Edits to a minibinder against Leptotrichia trevisanii SecB

The binder covered two extended stretches of the preprotein translocase subunit SecB: a long strand near the N-terminus and a segment near the C-terminus. All structures and binding outcomes here were computed predictions, not measurements.

Target: MEVKKSSFQFERPILLNLIYNENNEFELKDEIEIKVDLETKLDIREDEANVYVILKTIGDNLPFYIKVEMYSKFIWDEEIENKNLQSVLETNAASVLVSYIRNIVANVTSSSRYSTWHIPFLDLRKEKNN

Starting binder, 83 residues: DEEEDVIEIVVVVDDDGDFDFYVSLPLPSFGEDPDIEIEEGKGSLSVKIYKGDELYIEINIDLTKTPNEIYIKITISYKYRVN

At the start, binder strand 6 paired its backbone with the target strand from I32 to L42. Each mutant was compared with the parent sequence, the best design up to that point. Residues below are the binder's unless assigned to the target.

1. Once I74D and Y78F were made, the binder was predicted to grip the target more loosely than the parent sequence did. No reliable pose emerged. In strand 6, I74 had paired with target L38, while Y78 had rested against target V36, W117, I119 and P120. A charge in nonpolar surroundings at 74 or the missing hydroxyl at 78 could have been responsible.

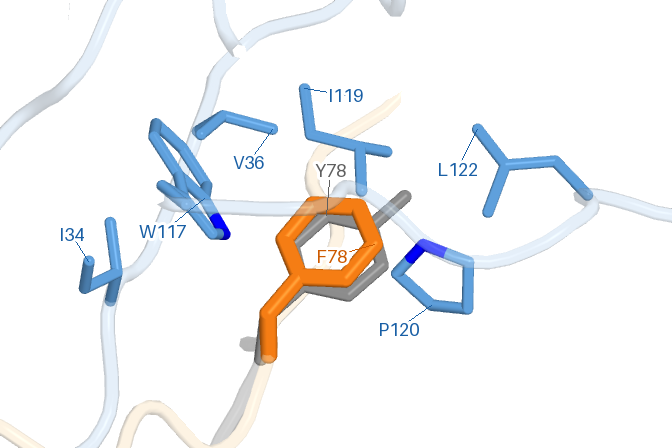
Y78F beside target I34, V36, W117, I119 and P120, with the old side chain gray, the new one orange and target residues blue. Each close-up shows one of several predicted models, with close polar atoms joined by dashes; only those that persist from model to model count as bonds in the text.

2. Computationally, the binder carrying I9V bound favorably compared with the parent sequence. In strand 1, I9 had only grazed target L89 and L124, and valine made no lasting contact. The pose shifted, bringing I74 against target L38 and L122 at the expense of a salt bridge from E54 to target K35. The benefit seemed indirect. I9V was carried forward.

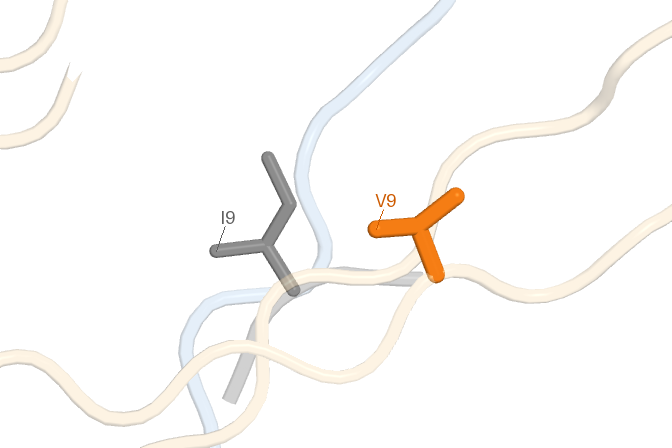
I9V, with the old binder laid onto the new pose and no target residue close enough to draw.

3. Our calculations indicated that D20N, I59T and Y78D strongly disfavored complex formation. The mutant had no dependable pose. D20 had been peripheral, but I59 had packed on target L122, and Y78 had covered target I34 and P120 while hydrogen-bonding to target W117. Smaller, polar replacements probably suited these nonpolar surfaces poorly.

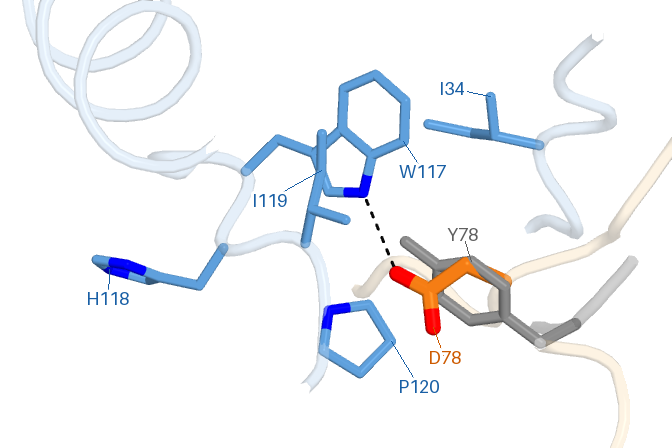
Y78D beside target I34, W117, I119 and P120.

4. With F21I and I74Q, the predicted grip was looser than that of the parent sequence. Position 21, in strand 2, lost its faint contact with target R125. Q74 kept the backbone pairing with target L38 but no longer packed on target L38 or L122, suggesting that an amide was a poor partner for the leucines. Either edit could have contributed.

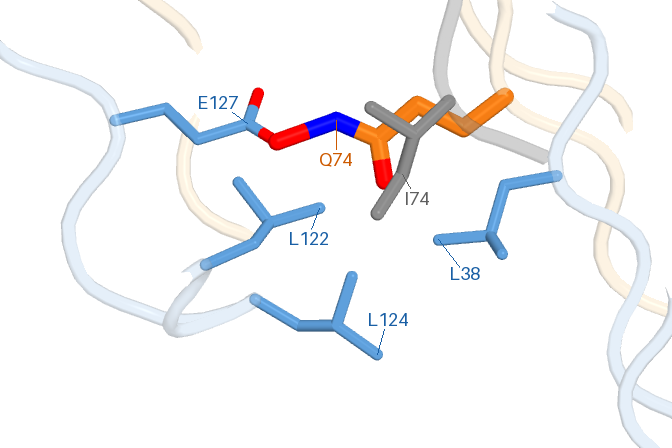
I74Q near target L38, L122 and L124.

5. The mutant carrying V23K, S24Y and Y78V bound unfavorably in the calculations. The pose moved, and strand 2 lost both the packing of V23 on target L122 and the backbone bond from S24 to target D123. V78 touched target W117 and P120 but had no hydroxyl for the tyrosine's hydrogen bond. Losses on either strand could have explained the result.

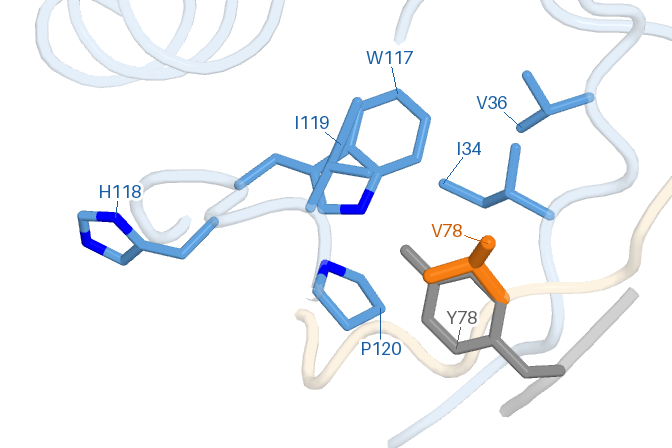
Y78V beside target I34, W117 and P120.

6. Y80N with R81Y was computed to disfavor complex formation strongly. The binder could not be placed with confidence. Y80 had lain among target I32, I34, F64, S115 and W117, and the backbone of R81 had bonded to target S115. Asparagine would cover less of this largely hydrophobic patch, but its effect could not be separated from that of R81Y.

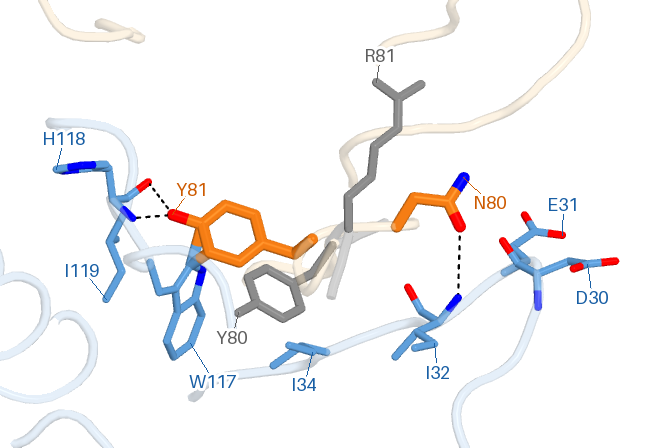
Y80N and R81Y near target E31, I32, I34 and W117.

7. After F19T and F21W, the binder was expected to hold the target about as tightly as the parent sequence did. Both new strand 2 side chains packed on target K126, where the phenylalanines had made little or no target contact. I74 meanwhile left target L122, perhaps offsetting the gain.

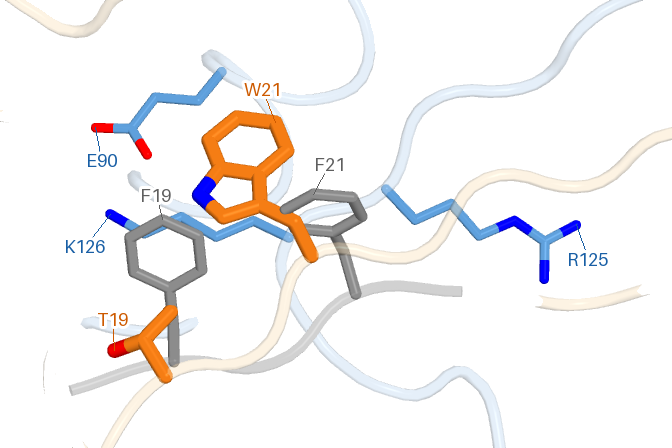
F21W and F19T near target E90, R125 and K126, with the old binder laid onto the new pose.

8. Computationally, the binder carrying F21L and I72S bound far less favorably than the parent sequence. No credible pose was found. F21 had only brushed target R125, whereas I72 had paired with target T40 in strand 6. Serine favors strands less than isoleucine does and may have weakened that pairing, though F21L could have shared the cost.

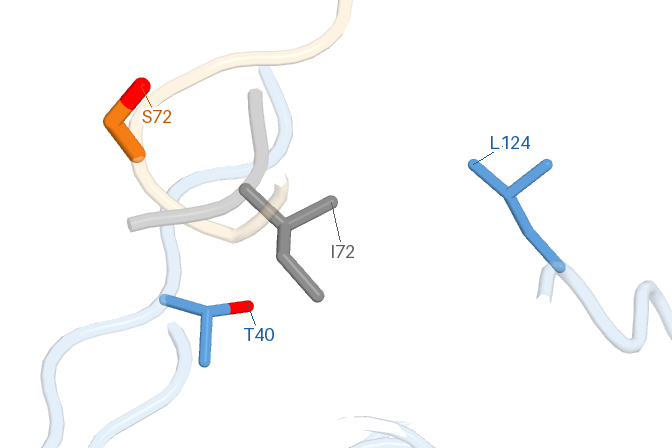
I72S near target T40 and L124.

9. Our calculations indicated that F21V disfavored complex formation. The light contact with target R125 vanished, the pose shifted, and I74 came off target L38 and L122, despite a new salt bridge from E8 to target R125. Since the mutant with tryptophan here had held level while those with aliphatic residues fell behind, an aromatic ring may have supported the binder's fold or placement.

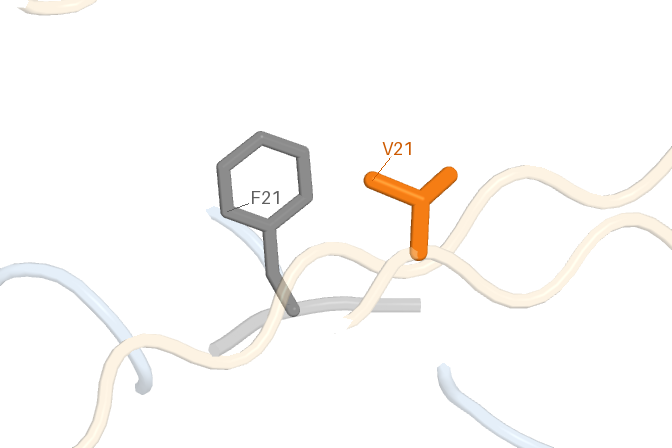
F21V, with the old binder laid onto the new pose and no target residue within drawing range.

10. Once Y22W and Y80E were made, the predicted grip was about as tight as that of the parent sequence. W22 packed on target E127, replacing the tyrosine's contacts with target R125 and K126. E80 retained backbone pairing with target I32 but packed only on target I34. The contacts did not explain why losing so much packing was tolerated.

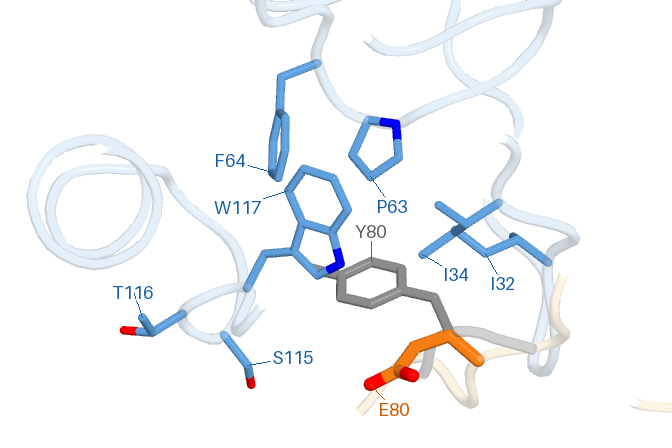
Y80E among target I32, I34, F64, S115 and W117.

11. In the calculations, the I70R and V82T mutant bound comparably to the parent sequence. Position 70, in strand 6, traded packing on target L42 and I44 for a salt bridge to target E90. In the terminal loop, T82 left target F26 and Y114 but hydrogen-bonded to the backbone of target K29 and D30. Polar gains apparently balanced nonpolar losses.

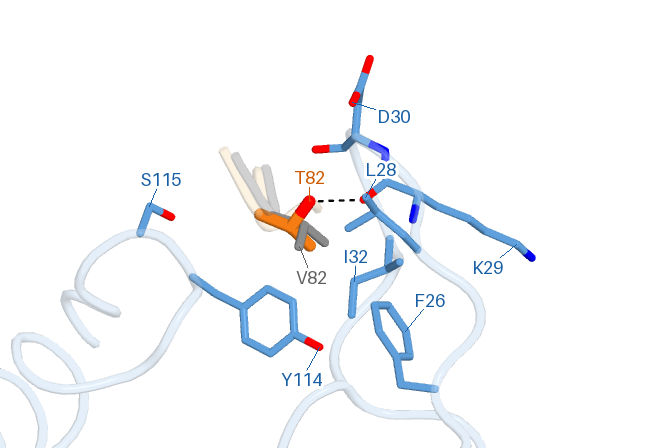
V82T among target F26, K29, D30, I32 and Y114.

12. Y22F and V23A were predicted to disfavor complex formation. Y22 had bonded to the backbone of target R125 and packed on target K126, while V23 had touched target L122. Neither replacement kept a stable contact, and I74 also left target L38. Trimming these side chains probably loosened the seating of strand 2.

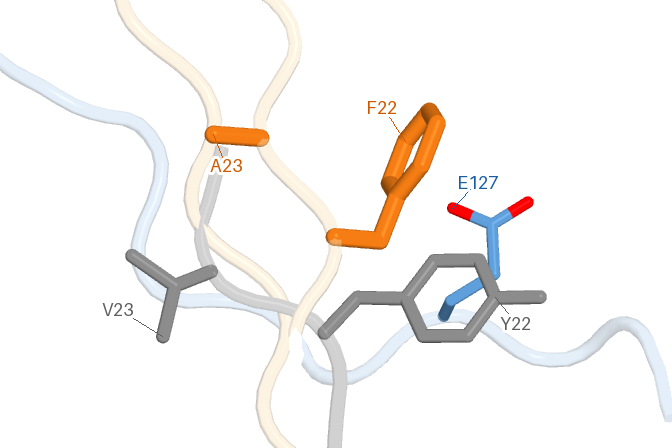
Y22F and V23A near target E127, with the old binder laid onto the new pose.

13. With F21I and Y78T in place, the modeled binder held the target more loosely than the parent sequence did. I21 made no lasting contact. T78 still touched target P120 and bonded to the backbone of target I34, but lost the packing on that isoleucine and the hydrogen bond to target W117. A short hydroxyl side chain seemed unable to match tyrosine's reach, although F21I confounded the comparison.

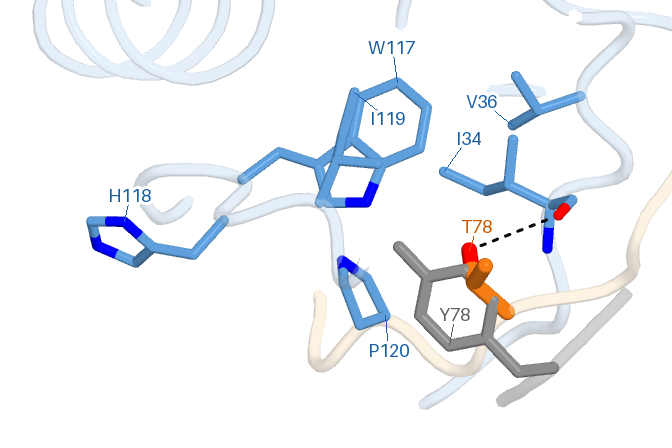
Y78T beside target I34, W117 and P120.

14. Computationally, the binder carrying I70L and Y80W bound favorably compared with the parent sequence. L70 stayed on target L42 and exchanged target I44 for E90. W80 gave up the tyrosine's hydrogen bond to target S115 but packed on the same residues, including target I32, F64 and W117. Its larger ring may have covered them better, but neither edit was tested alone. Both were carried forward.

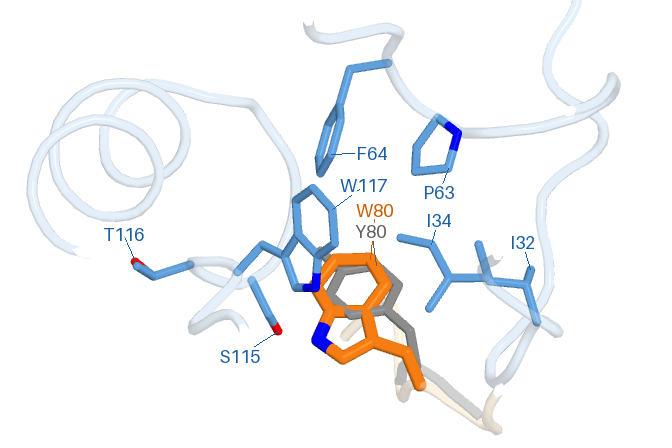
Y80W among target I32, I34, F64, S115 and W117.

15. Our calculations indicated that V11I with Y71F was neutral toward complex formation. Position 11 went from glancing contacts to packing on target L124 and backbone pairing with target R125. F71 still lay against target E39 but could not hydrogen-bond to it as tyrosine had. The changes may have canceled, and neither was retained.

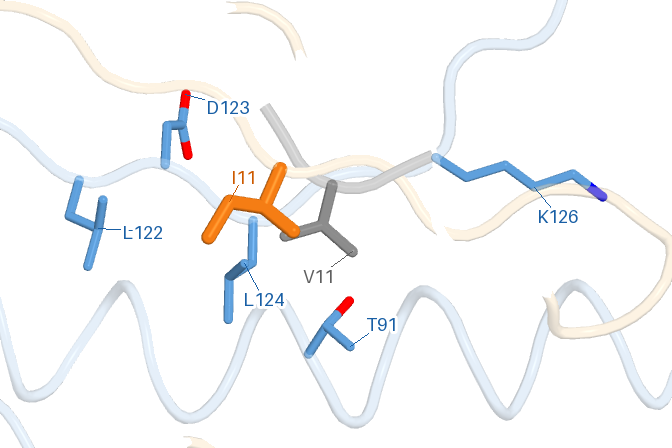
V11I near target L122, D123, L124 and K126.

16. Once V6D and V13E were made, the binder was predicted to grip more tightly than the parent sequence did. D6 abandoned the valine's packing on target F121. Position 13, formerly just skimming target S87, packed on target L89 and paired with the backbone of target R125 and E127. V9 and V11 gained backbone bonds to target F121 and D123, respectively. This extended pairing of strand 1 was the likely benefit, and both edits were kept.

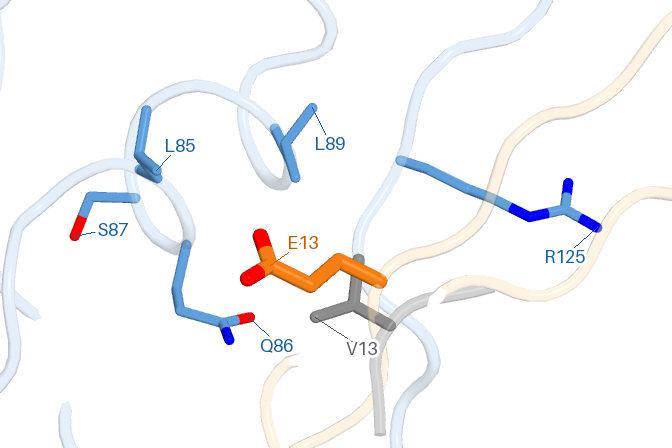
V13E near target L85, S87, L89 and R125.

17. The mutant carrying V10T, V11I and I76L bound favorably in the calculations. Strand 1 slid along the target: position 11 now paired with target R125 and E127 instead of D123 and R125, and position 10 moved from target D123 to E127. I7 and V9 gained packing on target L122 and L124, respectively, while L76 kept the isoleucine's contacts with target V36 and P120. The new register probably matched the nonpolar side chains better. All three edits were carried forward.

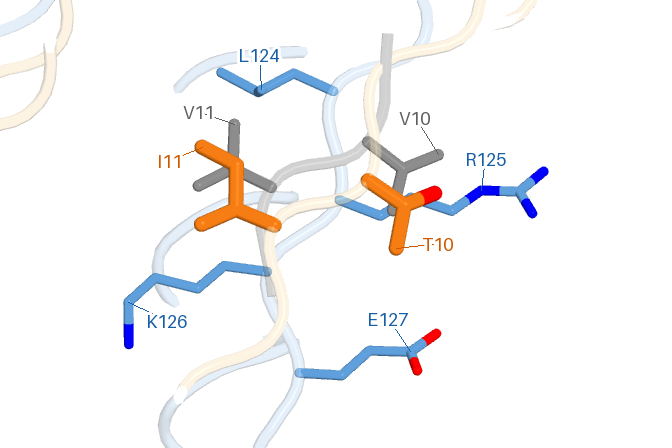
V11I and V10T along target L124, R125, K126 and E127, with the old binder laid onto the new pose.

18. L55V and Y78G were computed to disfavor complex formation strongly. In strand 5, position 55 lost only a marginal contact with target E33. G78 kept its backbone pairing but lost the packing on target I34 and P120 and the hydrogen bond to target W117. Removing this side chain, and putting flexible glycine in a strand, seemed the likelier cause.

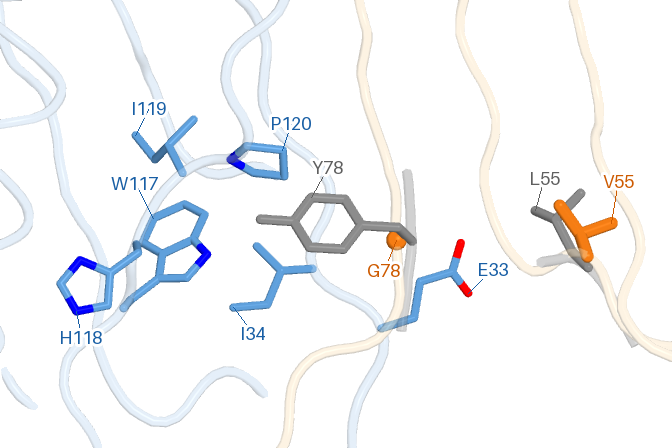
Y78G and L55V near target E33, I34, W117 and P120.

19. After K65W and I72Y, the predicted grip was looser than that of the parent sequence. W65, in strand 5, removed a like-charge approach to target K126 but made no lasting contact. Y72 stayed on target L124 and added packing on target T40. However, the pose shifted and I7 lost target P120, F121 and L122, with F21 taking over the first two. The added bulk may have displaced strand 1.

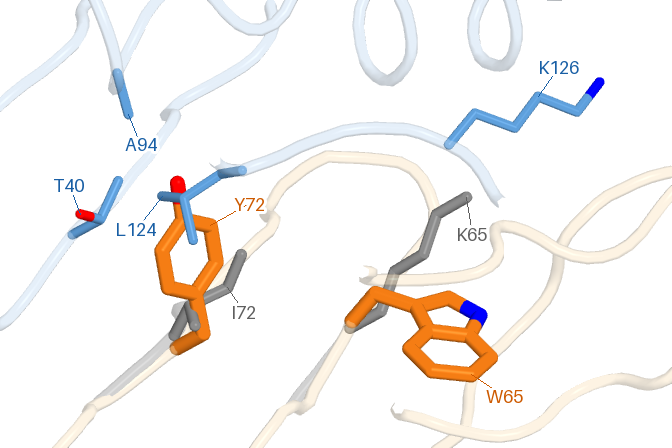
I72Y and K65W near target T40, A94, L124 and K126.

The best design came from mutant 17 and carried V6D, I9V, V10T, V11I, V13E, I70L, I76L and Y80W. It was predicted to bind far better than the starting binder, with a confidently modeled interface.

Final binder: DEEEDDIEVTIVEDDDGDFDFYVSLPLPSFGEDPDIEIEEGKGSLSVKIYKGDELYIEINIDLTKTPNELYIKITLSYKWRVN

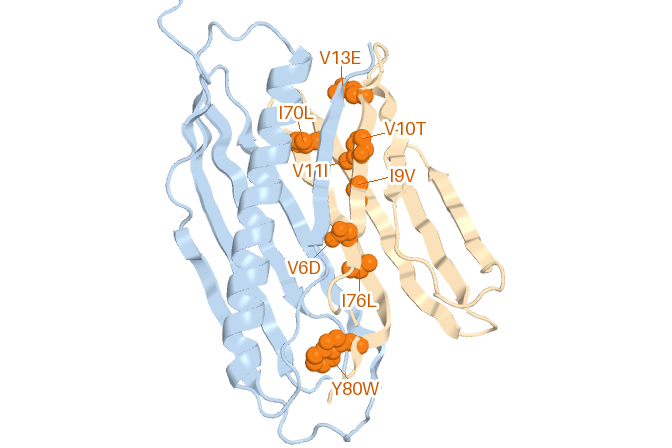
The final complex, with the target pale blue, the binder pale orange and side chains that differ from the start as orange spheres.

The predictions favored a binder that paired backbones with both target segments: strand 6 along target I32 to L42, and strand 1 along target F121 to N129. Aliphatic residues at binder positions 7, 9, 72, 74 and 76 covered target P120, L122 and L124. Tyrosine suited position 78, packing on target I34 and P120 while bonding to target W117, and every mutant that replaced it fared worse. Tryptophan at 80 fitted the patch around target I32, F64 and W117, though a ring was not indispensable there, and valine or threonine at 82 met the target loop at K29 and D30. Complementary charges lined the interface, with E13, E69 and K73 meeting target K126, K41 and D37, respectively.

The predictions argued against polar residues at 74, serine or tyrosine at 72, smaller residues at 78 and aliphatic replacements for F21. Only the last of these warnings was supported by an edit tested alone.